# Nanobody variants against a DUF2811 domain-containing protein

The target is a DUF2811 domain-containing protein from Leptolyngbyaceae.

Target sequence: MITTSISTIVEVKEPLHSALQRFLDTHSDWDQDRLLNAALSLFLLQNSQTREPDAARIYLDSIFKHPAEDL

Starting nanobody, numbered sequentially along the chain: QVQLVESGGGLVQAGGSLRLSCAASGRTSSIFIMGWFRQAPGKERESVAAILLDYGVTHYADSVKGRFTISRDNSKNTVYLQMNSLKPEDTAVYYCAALAELVVGPGGSFDYWGQGTQVTVSS

Predicted starting complex, target first:
């Protein structure tokens, strides 16, 4: 199943953004999009009062290594 | 805590089918995800399929989509991997694995692993 992506703008606290860049620099199989979708989906799964099957799918997909994608 | 036992491996001709089972015992109520991984000689271990037990949501490697199906029994203590249209390149040791803590992190390390079951697909 192909999921449509939405682009949005958020502000990230400078110390957190620095930590994010260090993480990405040392973990080549992660990128910012993968990380943010994994974190957001996990937060929703852990905190939503209703079932979130789309978040569950996005989370599950995010925890596995993916081969490099050609687009 | 959790012990995983695989069964159902064996030798099968190309185009054939095989069904793997993985039974979890011990503290099974703590398991969120169960999955199958495989490792062929000289290759890195790779993910094959996984299921988020509570939701029933599944994930498959591209190489097996449409041919393999992961499922669970009603107790959610046993998962199955139905492998159809098998190819020689599917030959590997297949491992069952379980994740007892939802985390976001590198490596995708699962907490518990079975001993593995050999699947051999002859041409």
């Amino acid at each position: 199943m192909i999921t449509t992506s939405i682009s949005t703008i958020v502000e990230v606290k400078e110390p957190l953004h620095s930590a994010l860049q260090r993480f990405l620099d040392t973990h080549s199989d992660w990128d910012q999009d993968r990380l943010l979708n994994a974190a957001l989906s996990l937060f929703l799964l852990q905190n939503s009062q209703t079932r979130e099957p789309d978040a569950a799918r996005i989370y599950l997909d995010s925890i596995f290594k993916h081969p490099a994608e050609d687009l | 805590q959790v012990q995983l036992v695989e069964s159902g491996g064996g030798l099968v001709q190309a185009g054939g089918s095989l069904r793997l089972s993985c039974a979890a015992s011990g503290r099974t109520s703590s398991i969120f995800i169960m999955g199958w991984f495989r490792q062929a000689p000289g290759k890195e271990r790779e993910s094959v399929a996984a299921i988020l037990l509570d939701y029933g949501v599944t994930h498959y490697a591209d190489s097996v989509k449409g041919r393999f199906t992961i499922s669970r029994d009603n107790s959610k203590n046993t998962v199955y991997l139905q492998m159809n249209s098998l190819k020689p390149e599917d030959t590997a040791v297949y491992y069952c694995a379980a994740l007892a803590e939802l985390v976001v992190g590198p490596g995708g390390s699962f907490d518990y692993w079975g001993q593995g079951t050999q699947v051999t697909v002859s041409s």

All structures, and all verdicts on whether a swap helps or harms binding, are computed rather than measured.

## Y55R + L102E + G108K

The takeaway for Y55R + L102E + G108K is that predicted binding deteriorates sharply. In the starting binder, CDR2's Y55 lies against target L45, R51, E52, P53 and A56 and hydrogen-bonds to the E52 backbone. In CDR3, L102 meets target L42 and Y59, while G108 grazes target I63. The mutant cannot be placed reliably, plausibly because charged groups now face largely nonpolar surfaces. The starting design remains the current lead.

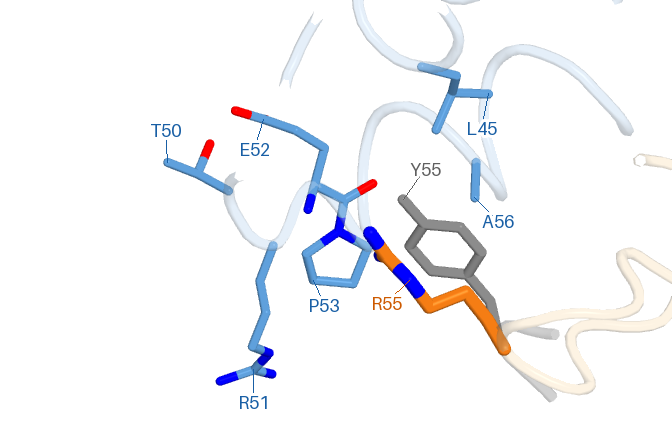
Y55R, with the old side chain in gray, the new one in orange, and target L45, T50, R51, E52, P53 and A56 in blue. Each close-up shows one of several predicted models, with close polar atoms joined by dashes; the discussion ignores those that don't recur across predictions.

## Y55L + G105K + P106S

Following Y55L + G105K + P106S, the binder is expected to hold the target less tightly. Leucine lacks the ring and hydroxyl of binder Y55. In CDR3, the swaps replace G105, which skims target W30, and P106, which rests against target F23 and H27. No dependable pose emerges to separate their effects, and all are dropped.

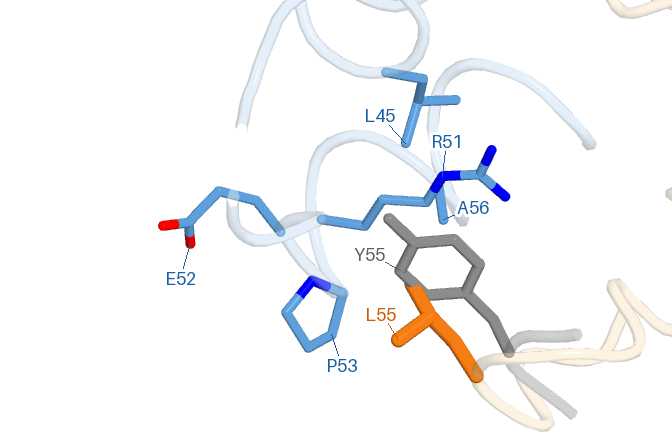
Y55L beside target L45, R51, E52, P53 and A56.

## G108L

G108L is predicted to be affinity-enhancing. Where the CDR3 glycine only brushes target I63, leucine sits against it, probably burying more nonpolar surface. Binder V104 also gains target Y59, while framework F37 loses target F64. This mutant becomes the current lead.

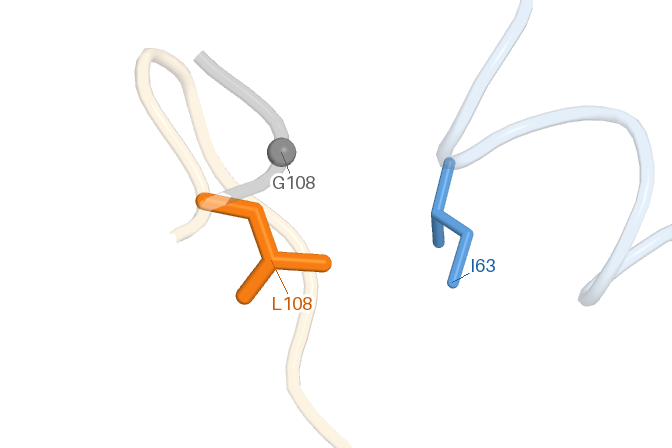
G108L beside target I63.

## M34V + P106G + L108G

For M34V + P106G + L108G, the computed verdict is destabilizing for binding. The glycines give up the contacts of binder P106 with target F23 and H27 and of binder L108 with target I63, and binder V104 loses target Y59. CDR1 position 34 has no steady contact either way, so the stripped CDR3 is the likelier cause.

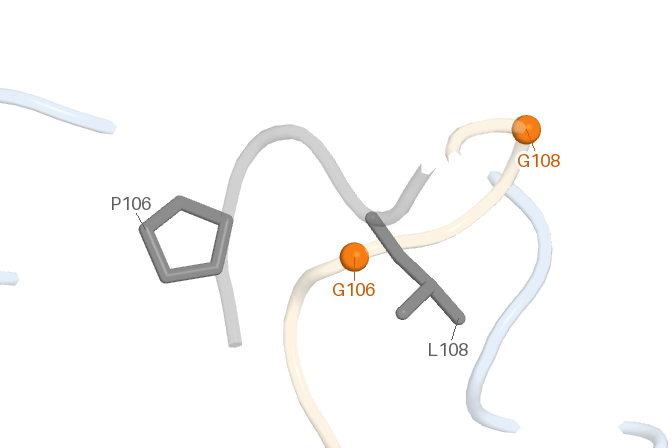
P106G and L108G, with the old binder laid onto the new pose and no target residue near enough to draw.

## E101P + V104F + L108G

The binder is altered by E101P + V104F + L108G, and its modelled grip is greatly loosened. In the current lead, V104 nestles among target W30, A38, L42 and Y59, while E101 has no stable partner. The mutant has no trustworthy pose. Phenylalanine may be too bulky, proline may distort CDR3, and glycine removes the side chain that meets target I63.

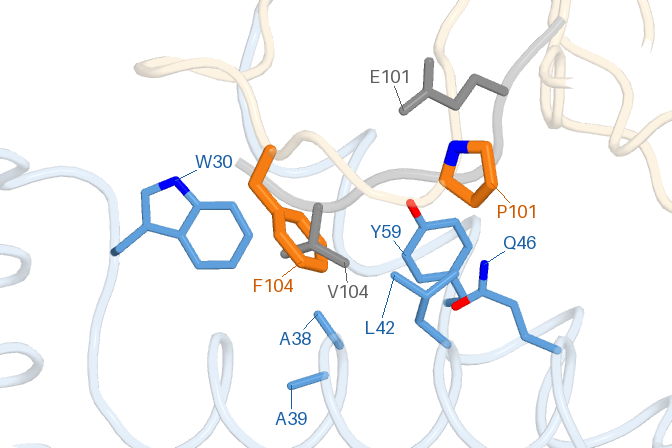
V104F and E101P with target W30, A38, A39, L42, Q46 and Y59.

## T58V + L102F

According to the prediction, T58V + L102F makes the binder much worse at holding the target. Beforehand, CDR2's T58 has a backbone hydrogen bond to target R57, and binder L102 touches target L42 and Y59. Valine keeps those backbone groups, so suspicion leans toward the larger ring at 102, but the mutant's placement is too uncertain to tell.

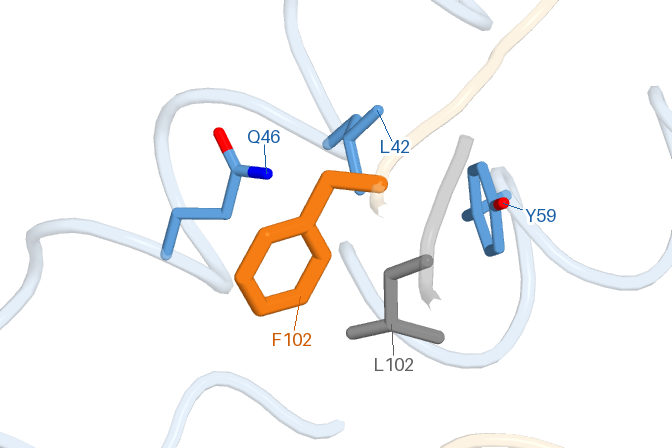
L102F beside target L42, Q46 and Y59.

## L102H + V103K

The upshot of L102H + V103K is that predicted binding deteriorates. Binder H102 keeps target L42 but trades Y59 for Q46, and binder K103 retains the backbone hydrogen bond to target Y59. Binder F32 and P106 gain target Y59 and W30, respectively. Making two nonpolar CDR3 positions polar may cost more than those gains return.

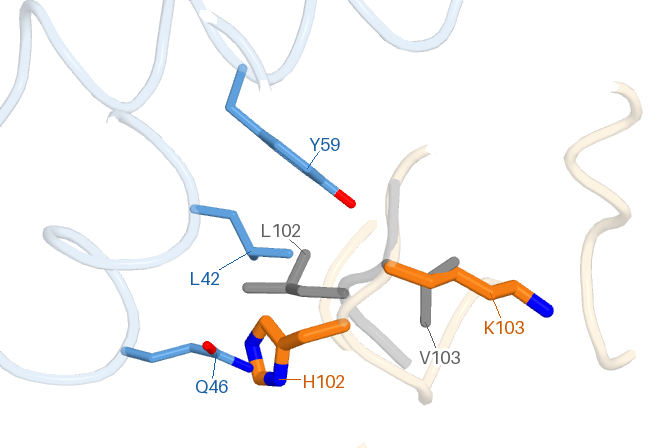
L102H and V103K with target L42, Q46 and Y59.

## T58A + L102F

Following T58A + L102F, the nanobody is predicted to bind less tightly. Without a credible pose, the fate of its contacts with target R57, L42 and Y59 is unknown. Both mutants carrying L102F fall behind, which suggests a poor fit for the ring, although both also change binder T58.

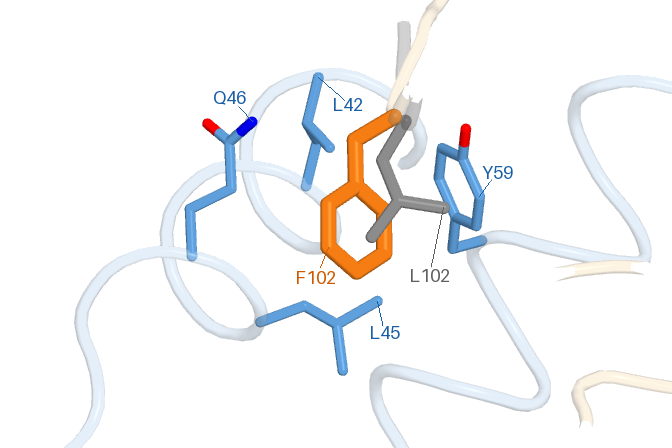
L102F with target L42, L45, Q46 and Y59.

## P106S

P106S is classed as affinity-lowering in the prediction. The binder's proline leans on target F23 and H27, whereas serine finds no lasting contact, and binder V104 loses target Y59. In this version of the loop, nothing appears to replace the proline's packing. The current lead still carries only G108L.

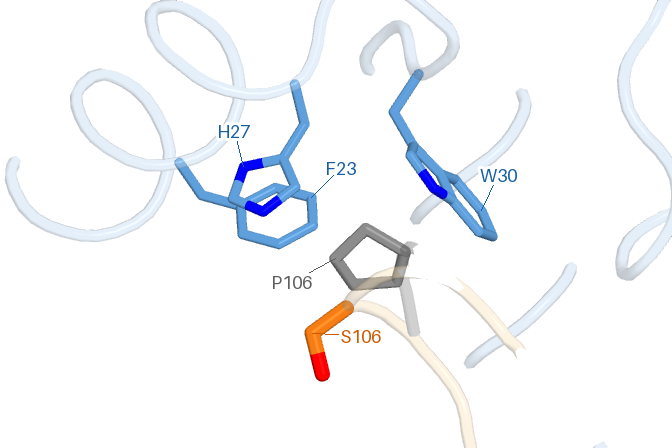
P106S near target F23, H27 and W30.

## G105R + P106S + S109E

For G105R + P106S + S109E, the computed verdict is stabilizing for binding. This time binder S106 touches target F23 and W30, in place of proline's F23 and H27. Binder R105 only grazes target W30, as glycine does, and position 109 stays without a steady partner. Binder H59 settles against target D61, while binder V104 loses target Y59.

Since P106S alone is unfavorable, one or both companions probably compensate, perhaps through loop shape or charge, though their own contacts do not show how. All three swaps enter the current lead.

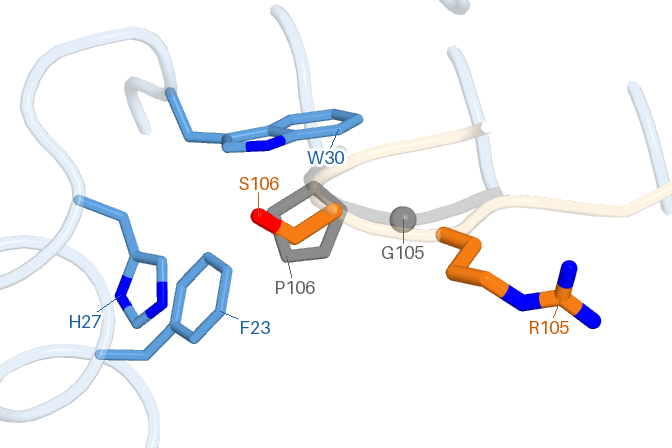
P106S and G105R near target F23, H27 and W30.

## H59Y + V104L

With H59Y + V104L, the binder's predicted grip is loosened. In CDR2, the tyrosine keeps target L60 and F64 and reaches H66, but forfeits histidine's packing and hydrogen bond with target D61. Binder L104 keeps target A38 and gains A39, but leaves W30 and L42. Binder D62 also approaches the like-charged target D70. New backbone hydrogen bonds from binder L102 and S106, to target Q46 and W30 respectively, apparently do not make up the difference.

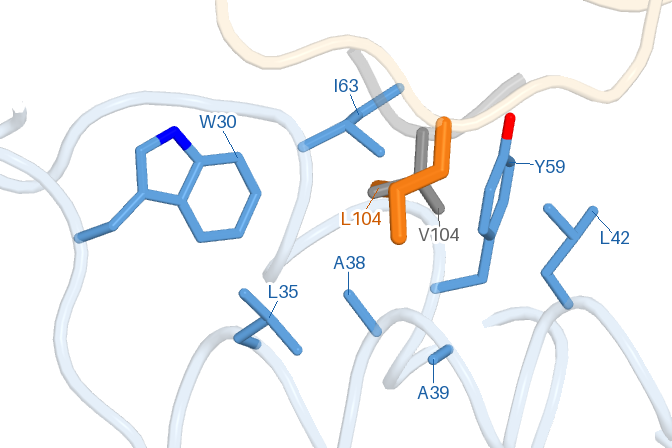
V104L among target W30, L35, A38, A39, L42, Y59 and I63.

## V104I + G107P

According to the prediction, V104I + G107P makes the binder better at holding the target. Isoleucine preserves valine's contacts with target W30, A38 and L42. Binder position 107 has no steady contact before or after, but proline may stiffen CDR3. Binder I33 gains target Y59, binder L108 gains target F64, and binder L102 forms a backbone hydrogen bond to target Q46, while binder S106 leaves target F23. Neither swap can be credited alone, and both join the current lead.

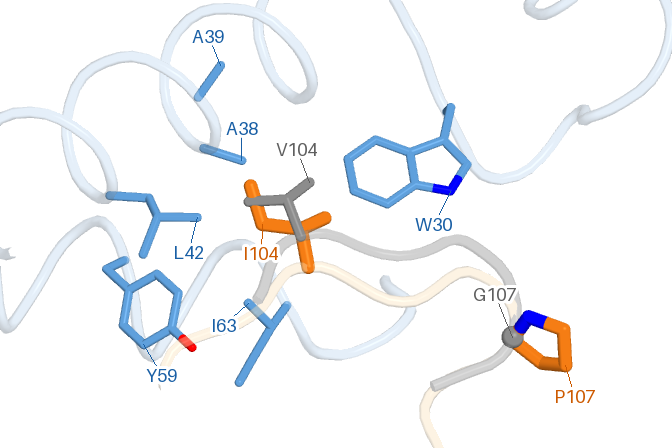
V104I and G107P with target W30, A38, A39, L42, Y59 and I63.

## V57L + E101N + F110Y

The takeaway for V57L + E101N + F110Y is weaker predicted binding. CDR2's L57 keeps target A56 and R57 but loses L60, and CDR3's Y110 loses phenylalanine's contact with target F64. Binder position 101 stays peripheral. Binder I33 parts from target Y59 and L60, though binder T58 gains a backbone hydrogen bond to target R57. Thinner nonpolar packing is a likely explanation.

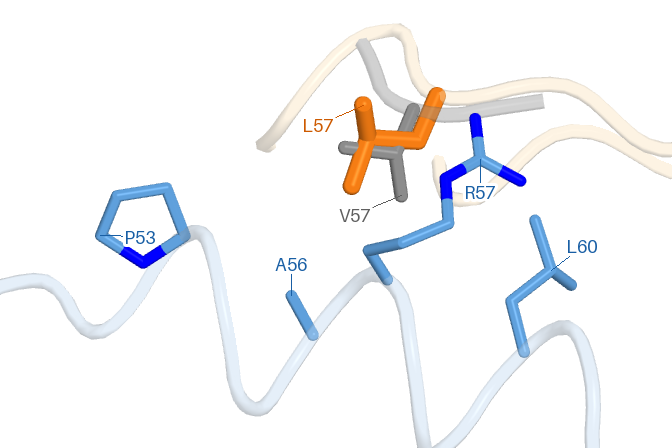
V57L beside target P53, A56, R57 and L60.

## V103I

Following V103I, the binder is expected to attach less tightly. This CDR3 position makes its backbone hydrogen bond to target Y59 with either side chain, and nothing shifts elsewhere, so the contacts do not explain the result.

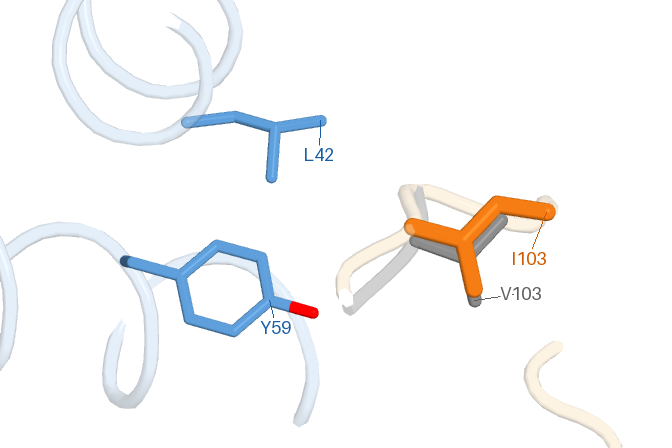
V103I near target L42 and Y59.

## L52F

L52F is predicted to be strongly affinity-lowering. The CDR2 leucine touches target A56, and phenylalanine extends to L45 and Y59 as well. Binder F37, L102 and I104 also gain contacts, but binder V57 loses target L60, and binder S106 loses both its packing and its hydrogen bond with target W30. The larger ring may push the partners out of their preferred fit.

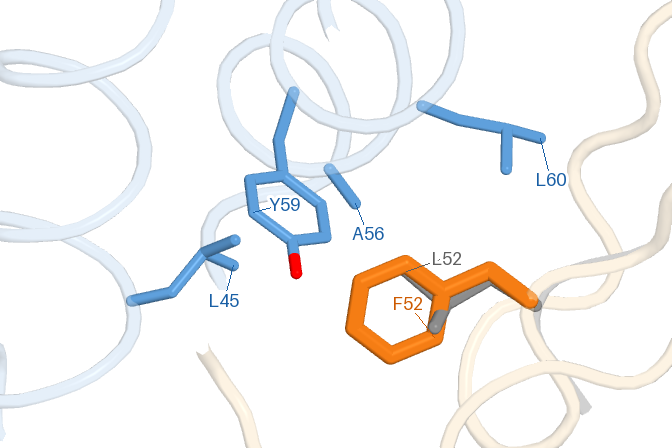
L52F among target L45, A56, Y59 and L60.

## Y55K + L108F

For Y55K + L108F, the computed verdict is severely destabilizing for binding. Of the tyrosine's broad footprint, binder K55 retains only target R51, a like charge. Binder F108 keeps target I63 but loses F64. Binder L52 also leaves target A56, and binder D54 loses its backbone hydrogen bond to target R51. Despite new contacts from binder F37 and V57, the CDR2 anchor seems to unravel, although L108F may share the blame.

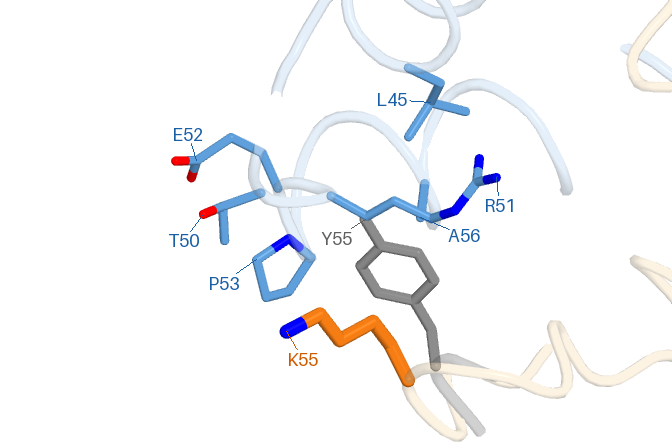
Y55K beside target L45, T50, R51, E52, P53 and A56.

## L52V

The binder is altered by L52V, and its modelled grip slackens. The shorter side chain meets target L60 instead of A56. Binder F32 and L102 gain contacts, but binder V57 loses target L60 and binder F110 loses target F64. With both a larger and a smaller residue disfavored, leucine's shape appears to suit this spot.

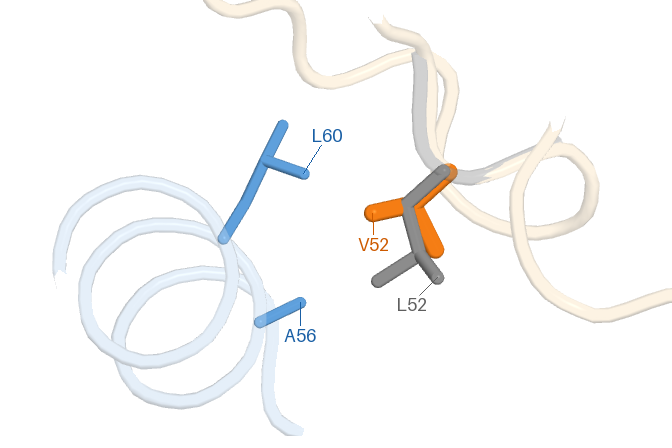
L52V near target A56 and L60.

## V104I + G105R + P106S + G107P + G108L + S109E

The best design overall carries these six CDR3 swaps. It is predicted to bind far better than the starting nanobody, and its interface is modelled with confidence.

Final sequence: QVQLVESGGGLVQAGGSLRLSCAASGRTSSIFIMGWFRQAPGKERESVAAILLDYGVTHYADSVKGRFTISRDNSKNTVYLQMNSLKPEDTAVYYCAALAELVIRSPLEFDYWGQGTQVTVSS

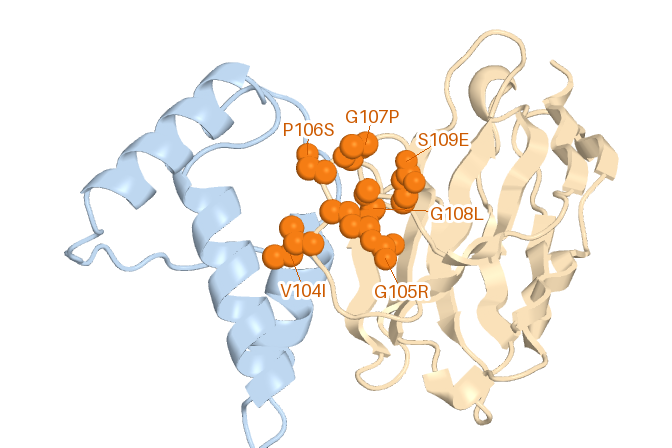
The whole final complex, with the target in pale blue, the binder in pale orange, and side chains that differ from the start as orange spheres.

## What this target wants from a binder

The predictions favor closely fitted nonpolar side chains along the target's helices, supported by a few polar links. In CDR2, they favor tyrosine at 55 against target L45, R51 to P53 and A56, and leucine at 52 against target A56. The best design also keeps D54 in a salt bridge with target R51, V57 against target L60, and H59 hydrogen-bonded to target D61.

In CDR3, they favor leucine at 108 over glycine, covering target I63, and valine at 103 over isoleucine. Evidence from combined swaps also supports leucine at 102, a beta-branched residue at 104 against target W30, A38 and L42, and phenylalanine at 110 against target F64. Binder position 106 depends on its neighbors: proline is preferred in the earlier loop, while serine succeeds alongside R105 and E109, so those three are best carried together.

The predictions argue against resizing binder L52 and, less directly, against removing the ring at 55, placing aromatic or charged residues at 102, using leucine or phenylalanine at 104, or trimming contacting CDR3 residues to glycine. Extra contacts at one position are a poor guide when established contacts elsewhere are lost.